# An antibody Fv against a Parcubacteria DUF5659 protein

A proline sits in a beta strand, an unusual home for a residue with no backbone NH to offer. Surrounded by aromatic and charged side chains, it marks our site on a DUF5659 domain-containing protein from the Parcubacteria group.

Target: MAVPTKIKLKDFFKAVQLIAVEKGITANPYKGSRGSAVCFRFFKKNEETPFYLFCYDEDLHSRVIYSDDLKKACKGLGINKKEFEGFVKKMR

Starting Fv: VH: EVQLVESGGGLVQPGGSLRLSCAASGFNSKYAFKHWVRQAPGKGLEWVASIFKAADLTYYADSVKGRFTISADTSKNTAYLQMNSLRAEDTAVYYCARLIDYYDDDPEYQFDYWGQGTLVTVSS VL: DIQMTQSPSSLSASVGDRVTITCRASQSFLISFAWYQQKPGKAPKLLIYSASKLASGVPSRFSGSRSGTDFTLTISSLQPEDFATYYCQQNRNNRLTFGQGTKVEIK

This is the structural model for those sequences.
């Protein structure tokens, strides 16, 4: 069973962008081709090939991000879950 | 067939407001970047703002940040540019575009699409 | 901030000439790099994407290349319909930047 976090999906996507900028990463959003509705390509500074792909399935109709998906995004950003959550709180 | 149609341009006084629309057809604009690009008379192209509505992500050029707001209504398949505190230097033809996604293998995303442009004139 | 310096600002050339337009980025933050053609009263048209790939329907006399932070658009044999203004365009953090433009005039 998927484990929800307290992070609203809207805040999650915004935080991904802002954390990426702080880390020198470009997070480029796009529509996934199979069941995934929103994906990000992560690029290192000065590189044209993405080093990491993250996808979230919009069809889940969730108002919050799930813990497993947060963990996958954090892996791409090079941070842990607590760091991500702290950033979201500072955004507000 | 993919089409983008801008509307809402016109003559407005400095300090005024205007709302541009970009009506999309032939694709679900929620899942593609929509860009506003402007061109002042006799000048070059200048990016203004972008939206990726599925993630509710917006991006602005520094010259318009705080004055312009990009948004979208998915039920109307339409993006908007709300322009406030207009200045003479905002006078331009405003284009709406969906640009090619170089990393997408879907053939339908291998093209640029631009509207015809809508003229905004900011003059006393 | 990335600076893009496009040169020359204008040029005049004869039909059949090889024309080269250069765009230099101060740093490479590029997800993608593109060249656009614009004729008076028309929306821009994509010529080259991903620095060197020819867009659909664009004549093979157009080509693009990259060396480090230097990007080049070449027209191998200029034709009368190539009278236009050309713009480089790059993407950084999902923010677009256009070069200042190069106006190509046919003698």
């Amino acid at each position: 069973m998927a484990v929800p976090t307290k992070i609203k999906l809207k805040d999650f996507f915004k935080a991904v962008q802002l954390i990426a900028v702080e880390k020198g990463i470009t997070a480029n959003p796009y529509k996934g081709s199979r069941g995934s509705a929103v994906c990000f390509r992560f690029f290192k500074k000065n590189e044209e090939t993405p080093f990491y792909l993250f996808c979230y399935d919009e069809d889940l109709h969730s108002r919050v991000i799930y813990s497993d998906d947060l963990k996958k995004a954090c892996k791409g950003l090079g941070i842990n879950k607590k760091e991500f959550e702290g950033f979201v709180k500072k955004m507000r | 067939e993919v089409q983008l149609v801008e509307s809402g341009g016109g003559l407005v006084q400095p300090g005024g407001s205007l709302r541009l629309s970009c009506a999309a057809s032939g694709f679900n604009s929620k899942y593609a970047f929509k860009h506003w690009v402007r061109q002042a008379p006799g000048k070059g192209l200048e990016w203004v703002a972008s939206i990726f509505k599925a993630a509710d992500l917006t991006y602005y050029a520094d010259s318009v940040k705080g004055r312009f707001t990009i948004s979208a209504d998915t039920s109307k398949n339409t993006a908007y540019l709300q322009m406030n505190s207009l200045r003479a230097e905002d006078t331009a033809v405003y284009y709406c575009a969906r640009l090619i996604d170089y990393y997408d293998d879907d053939p339908e995303y291998q093209f640029d699409y631009w509207g015809q442009g809508t003229l905004v004139t900011v003059s006393s | 901030d990335i600076q893009m310096t496009q040169s020359p600002s204008s040029l005049s050339a004869s039909v059949g000439d090889r024309v080269t337009i250069t765009c230099r980025a101060s740093q490479s933050f590029l997800i993608s790099f593109a060249w656009y053609q614009q004729k008076p009263g028309k929306a821009p048209k994509l010529l080259i994407y991903s620095a060197s790939k020819l867009a659909s329907g664009v004549p093979s006399r157009f080509s693009g290349s990259r060396s480090g932070t230097d990007f080049t658009l070449t027209i191998s044999s200029l034709q009368p319909e190539d009278f236009a203004t050309y713009y480089c365009q790059q993407n950084r953090n999902n923010r677009l930047t256009f070069g200042q433009g190069t106006k190509v005039e046919i003698k």

The structures here are modeled, so read every binding effect as a prediction, not a measurement. HC and LC mark the antibody's heavy and light chains, each numbered sequentially; residues without a chain label belong to the target. Each mutant is compared with the current lead, initially the starting Fv.

## HC Tyr31→Leu + HC Phe52→Leu + HC Tyr103→Asn

Does binding go down after these mutations?

Result: Yes, predicted binding falls sharply, and no reliable pose emerges. Three aromatic rings go at once: HC Tyr31 against Lys31 and Glu58, HC Phe52 against Pro29 and Tyr30, and HC Tyr103 against Arg41 and Phe43. Smaller side chains probably cannot cover those surfaces.

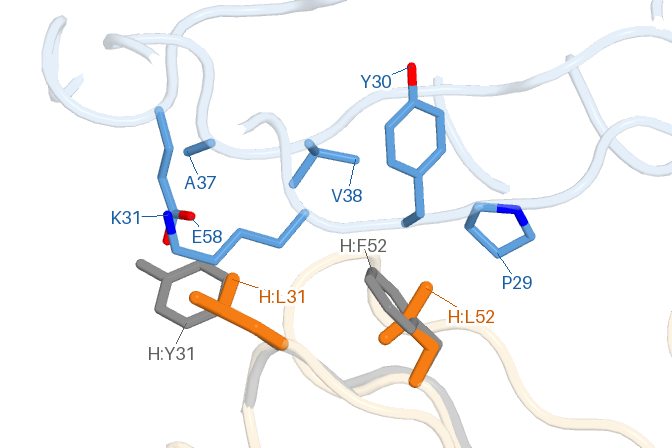
HC Tyr31→Leu and Phe52→Leu overlaid on the earlier pose near Pro29, Tyr30 and Glu58, with old side chains gray, new ones orange and target residues blue. Here and below, any dashes link polar atoms that lie close in one sampled model; the discussion ignores those that don't recur across predictions.

## HC Ala54→Ile + HC Tyr103→Phe + LC Ile31→Trp

Imagine a version differing only by these mutations. How does its affinity compare?

Result: Predicted affinity is far lower, with no dependable pose. HC Phe103 lacks the hydroxyl that likely bonds to the Glu48 backbone. The other two mutations add bulk at lightly touching positions, so crowding is also possible.

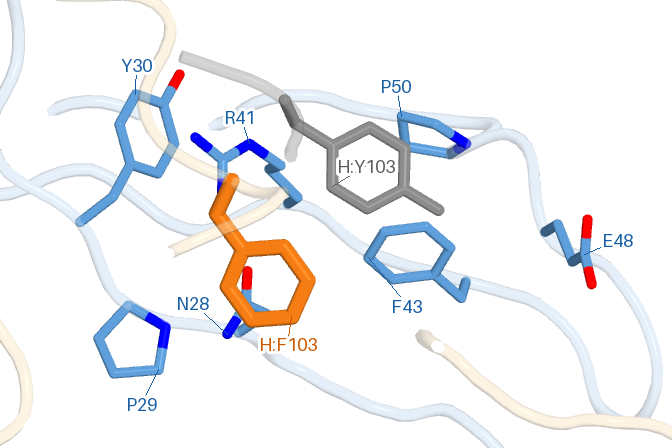
HC Tyr103→Phe overlaid on the earlier pose, near Arg41, Phe43 and Glu48.

## HC Ala55→Thr + LC Ile31→Met + LC Asn93→Leu

What do these mutations do to the strength of the complex?

Result: They greatly weaken the modeled complex, leaving its pose uncertain. Threonine brings a hydroxyl to where HC Ala55 meets Phe13, and leucine cannot reproduce LC Asn93's side-chain hydrogen bonding near Thr26. Either may contribute.

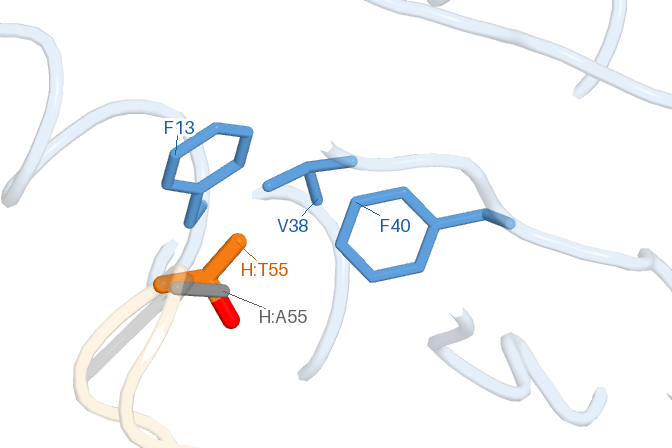
HC Ala55→Thr overlaid on the earlier pose, near Phe13, Val38 and Phe40.

## HC Asp56→Asn + LC Ser28→Gly + LC Leu30→Tyr

Does this mutant bind less well?

Result: Yes, much less well in the prediction. Neutralizing HC Asp56 removes its salt bridge to Lys10, a plausible cause. LC Tyr30 gains a backbone hydrogen bond to Glu48, while LC position 28 still only grazes Asn46.

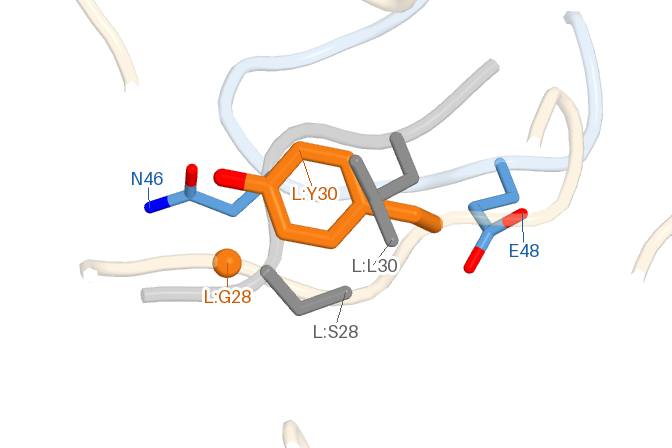
LC Leu30→Tyr and Ser28→Gly near Asn46 and Glu48, with the old binder overlaid on the new pose.

## HC Ala54→Val + HC Asp101→Gln + HC Tyr103→Trp

Picture the lead with these substitutions. Where does its affinity stand?

Result: Far lower by prediction, without a credible pose. Both CDR-H3 mutations affect partners of Arg41: glutamine lacks HC Asp101's salt-bridging charge, and tryptophan reshapes the ring beside it.

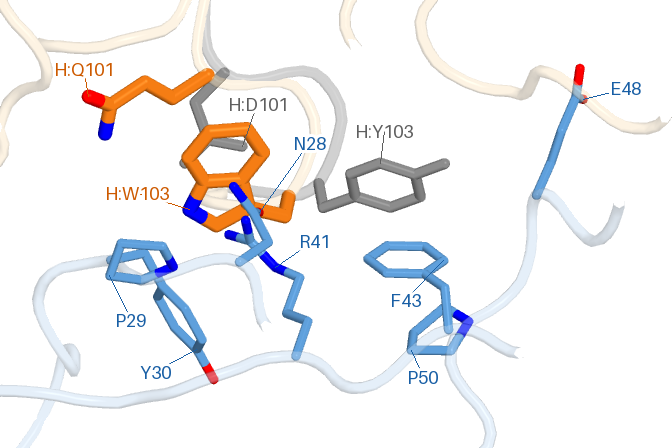
HC Tyr103→Trp and Asp101→Gln overlaid on the earlier pose, near Arg41 and Phe43.

## HC Asp101→Ser + LC Ser28→Val + LC Ile31→Glu

What happens to the complex here?

Result: It is predicted to weaken severely, and its pose is unresolved. Serine cannot form the Arg41 salt bridge, and LC Glu31 may be repelled by nearby Glu48.

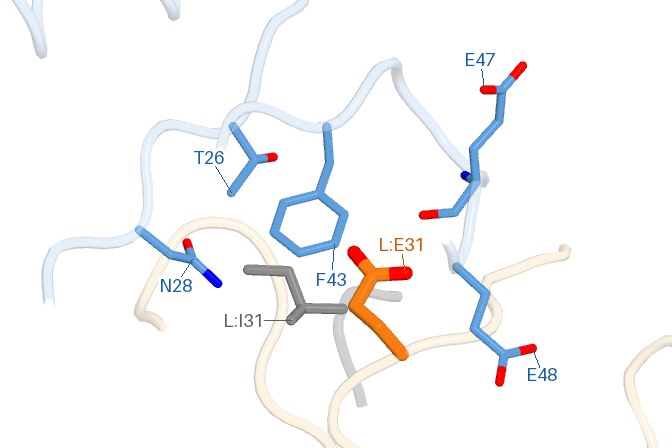
LC Ile31→Glu near Phe43, Glu47 and Glu48.

## HC Ala55→Ile + HC Leu57→His + LC Asn94→Thr

Do these mutations reduce binding?

Result: Yes, predicted binding drops steeply, with no settled pose. HC Leu57 lies against Phe13, Gln17, Pro29 and Phe40, a largely nonpolar patch that may suit histidine poorly. LC Asn94's hydrogen bonds to Ala27 and Asn28 are also at risk.

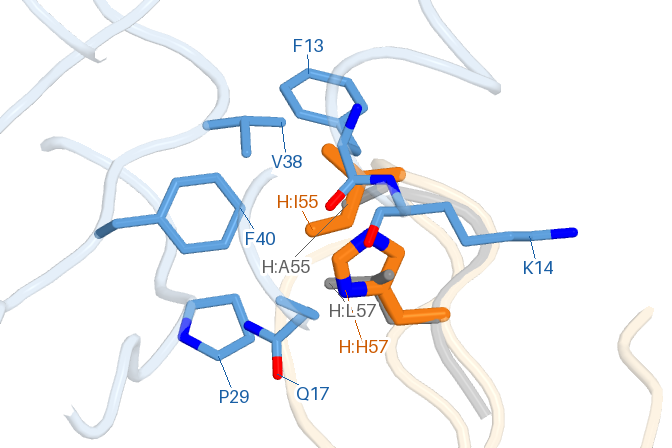
HC Leu57→His and Ala55→Ile overlaid on the earlier pose, near Phe13, Pro29 and Phe40.

## HC Tyr59→His + HC Asp101→Glu + LC Asn93→Thr

Suppose only these residues differ. How does affinity compare?

Result: Expected affinity is much lower, and the pose is unreliable. The original residues make polar contacts with Gln17, Arg41 and Thr26, respectively. Glutamate keeps the charge, but all three replacements alter reach, so geometry may be the problem.

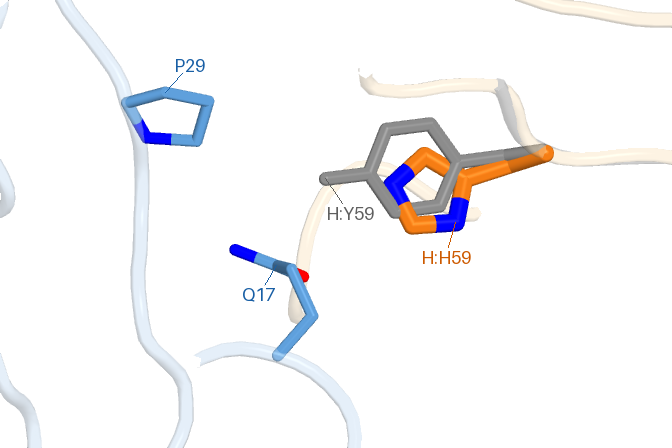
HC Tyr59→His overlaid on the earlier pose, near Gln17 and Pro29.

## HC Tyr59→Arg + HC Asp104→Met + LC Ile31→Tyr

How does this set affect the complex?

Result: It strengthens the modeled complex and becomes the current lead. HC Met104 lies against target Tyr30 and LC Tyr31 against Phe43 and Glu48, where their predecessors hardly touched the target. HC Arg59 keeps the Gln17 hydrogen bond, while HC Ala55 takes over the Phe40 contact from HC Leu57. Added packing may explain the gain, though no mutation is isolated.

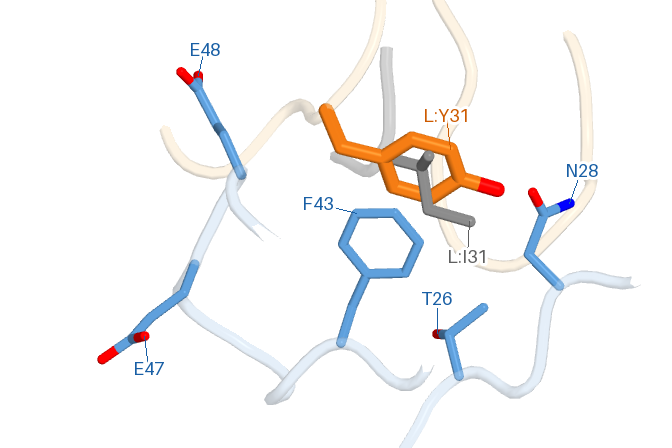
LC Ile31→Tyr near Asn28, Phe43 and Glu48.

## LC Arg92→Trp

Does binding decline after this mutation?

Result: No, predicted binding rises, and this mutant takes the lead. The arginine only brushed Lys45 and Asn46; tryptophan rests against Thr26, Phe43, Lys44 and Lys45. A broad, neutral ring probably suits these lysines better than another positive charge. LC Gln27 and LC Ser28 also gain hydrogen bonds to Lys45 and Asn46, respectively.

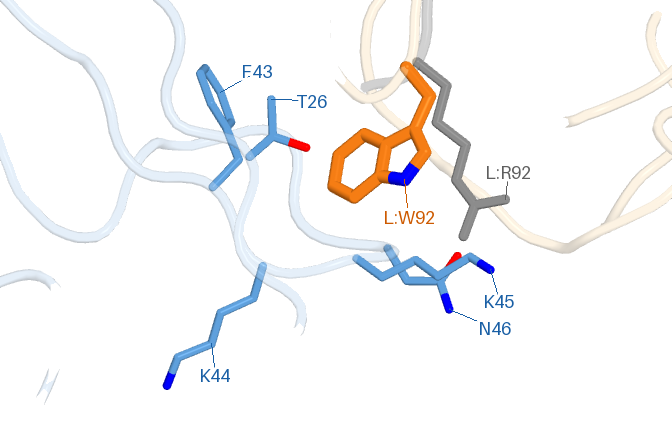
LC Arg92→Trp near Thr26, Phe43, Lys44 and Lys45.

## HC Lys30→Thr

Imagine changing just this residue. How does affinity compare?

Result: Predicted affinity is far lower, with no trustworthy pose. HC Lys30 forms a salt bridge with Glu58, and threonine has neither the charge nor the reach. This lone mutation suggests the pairing matters greatly.

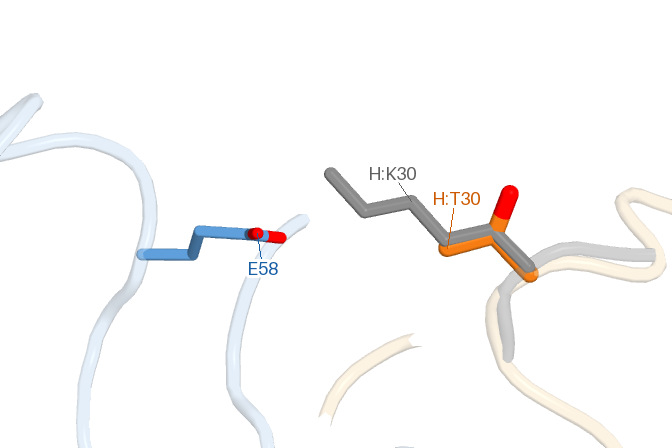
HC Lys30→Thr overlaid on the earlier pose, beside Glu58.

## HC Phe52→Met + LC Ser28→Leu + LC Phe29→Gln

What do these do to binding strength?

Result: They cut it heavily in the model, leaving the pose in doubt. Flexible methionine may not match HC Phe52's flat face against Pro29 and Tyr30, and leucine lacks the hydroxyl LC Ser28 can offer Asn46.

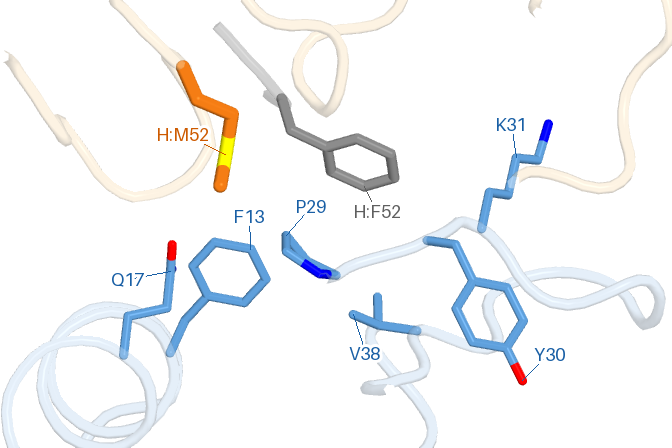
HC Phe52→Met near Pro29 and Tyr30.

## HC Ala55→Val + LC Leu30→Tyr + LC Asn94→Gly

Is binding lower with these mutations?

Result: No, it is predicted to improve, giving a new lead. HC Val55 keeps the Phe13, Pro29 and Phe40 contacts, perhaps filling the patch better, and adds a backbone hydrogen bond to Gln17 as HC Arg59 loses its own bond there. LC Gly94 gives up the Ala27 and Asn28 bonds, but LC Asn93 takes them over. LC Tyr30 makes less contact than the leucine did, and individual credit remains unclear.

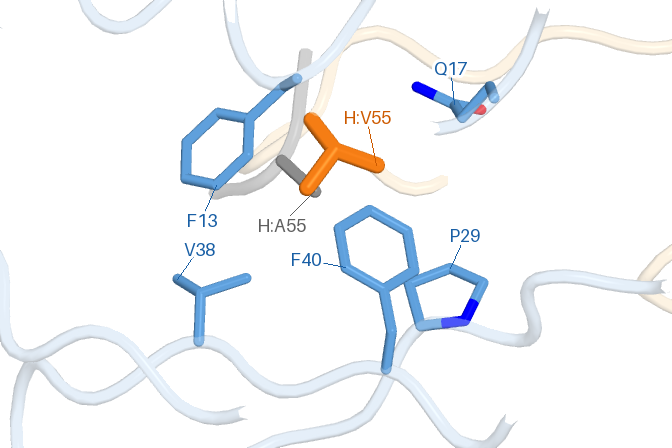
HC Ala55→Val near Phe13, Gln17, Pro29 and Phe40.

## HC Val55→Leu + LC Tyr30→Leu + LC Tyr31→Leu

Consider this leucine-rich version. How does its affinity compare?

Result: Predicted affinity is lower. HC Leu55 covers the same patch without the Gln17 bond, and HC Leu57 leaves Pro29. LC Leu31 keeps Phe43 but loses tyrosine's packing and hydrogen bond with Asn28. These losses apparently outweigh small gains elsewhere.

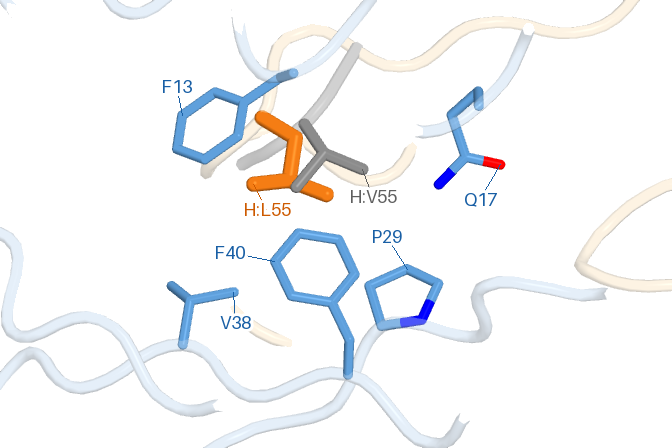
HC Val55→Leu near Phe13, Gln17, Pro29 and Phe40.

## HC Met104→Ser + LC Tyr30→Thr + LC Tyr31→Phe

What is the effect on the complex?

Result: Nothing notable is predicted, and the lead stays. LC Phe31 loses the Asn28 hydrogen bond but packs against Thr26, Asn28 and Phe43, so the ring may matter more than the hydroxyl. HC Ser104 gives up methionine's contacts with target Tyr30 and Lys31, suggesting they are dispensable or compensated.

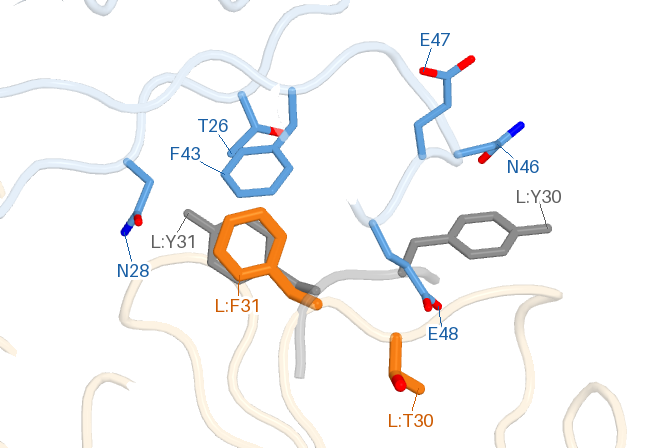
LC Tyr31→Phe and Tyr30→Thr near Asn28, Phe43 and Glu48.

## HC Tyr31→Phe + HC Val55→Gln + HC Tyr103→Ile

Does binding fall here?

Result: Yes, drastically in the prediction, with no convincing pose. HC Phe31 lacks a hydroxyl for Glu58, HC Gln55 brings an amide to a nonpolar patch, and HC Ile103 removes the ring against Arg41, Phe43 and Pro50. Any could contribute.

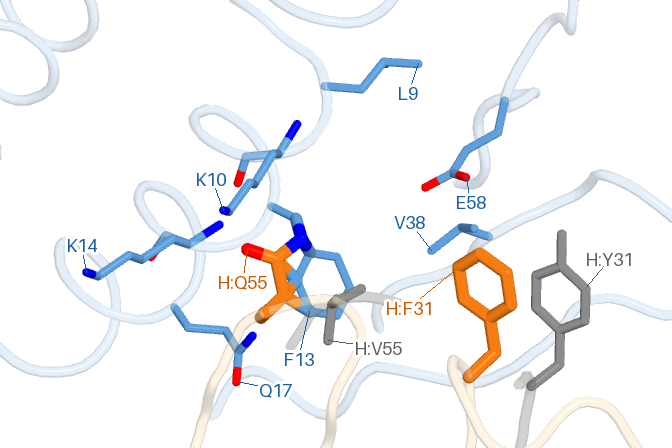
HC Val55→Gln and Tyr31→Phe near Phe13, Gln17, Val38 and Glu58.

## HC Tyr31→Lys + HC Asp101→Tyr + LC Phe29→Val

Imagine the lead carrying these changes. How does affinity compare?

Result: Computed affinity is far lower, and no pose is secure. HC Lys31 replaces a ring lying against target Lys31, Ser36 and Val38, possibly adding repulsion. HC Tyr101 cannot form the Arg41 salt bridge.

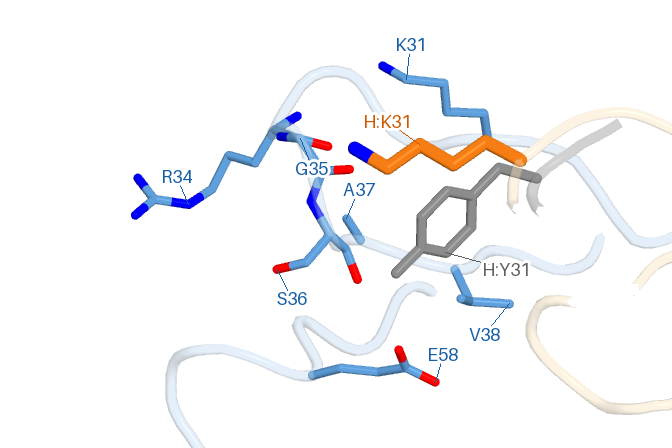
HC Tyr31→Lys overlaid on the earlier pose, near target Lys31, Ser36, Val38 and Glu58.

## What the target wants

The best design carries HC Ala55→Val + HC Tyr59→Arg + HC Asp104→Met + LC Leu30→Tyr + LC Ile31→Tyr + LC Arg92→Trp + LC Asn94→Gly. It is predicted to bind far better than the start, with a confidently modeled interface.

Final Fv: VH: EVQLVESGGGLVQPGGSLRLSCAASGFNSKYAFKHWVRQAPGKGLEWVASIFKAVDLTRYADSVKGRFTISADTSKNTAYLQMNSLRAEDTAVYYCARLIDYYMDDPEYQFDYWGQGTLVTVSS VL: DIQMTQSPSSLSASVGDRVTITCRASQSFYYSFAWYQQKPGKAPKLLIYSASKLASGVPSRFSGSRSGTDFTLTISSLQPEDFATYYCQQNWNGRLTFGQGTKVEIK

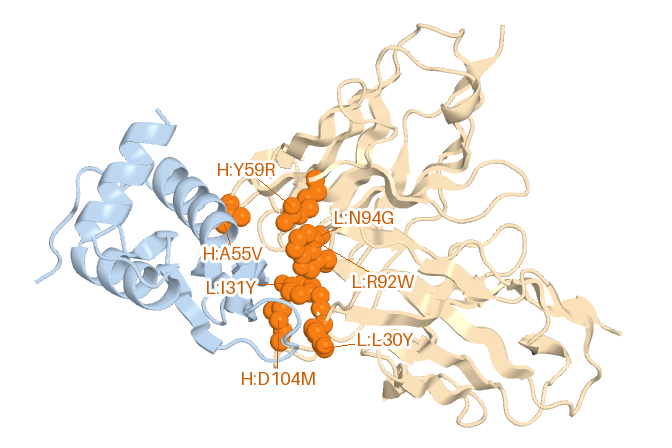
The final complex, with the target pale blue, the binder pale orange and mutated side chains as orange spheres.

The predictions favor nonpolar cover around Pro29: rings at HC Phe33 and HC Phe52, HC Leu57 alongside, and a compact HC Val55 reaching Phe13 and Phe40. They favor charged partners paired with tyrosines: HC Lys30 and HC Tyr31 for Glu58, and HC Asp101 and HC Tyr103 for Arg41. Framework LC Arg66 adds a salt bridge to Glu48.

On the light chain, they favor an aromatic residue at position 31 against Phe43 and LC Asn93 bonding to Ala27 and Asn28. Tryptophan is preferred to arginine at LC 92, although it is not among the final model's main contacts. HC 104 and LC 30 appear more tolerant.

The predictions argue against breaking salt bridges, replacing the heavy chain's contact rings or putting polar side chains against Phe13 and Phe40. Of these warnings, only the one for HC Lys30 rests on a single mutation; the others are inferred from combinations.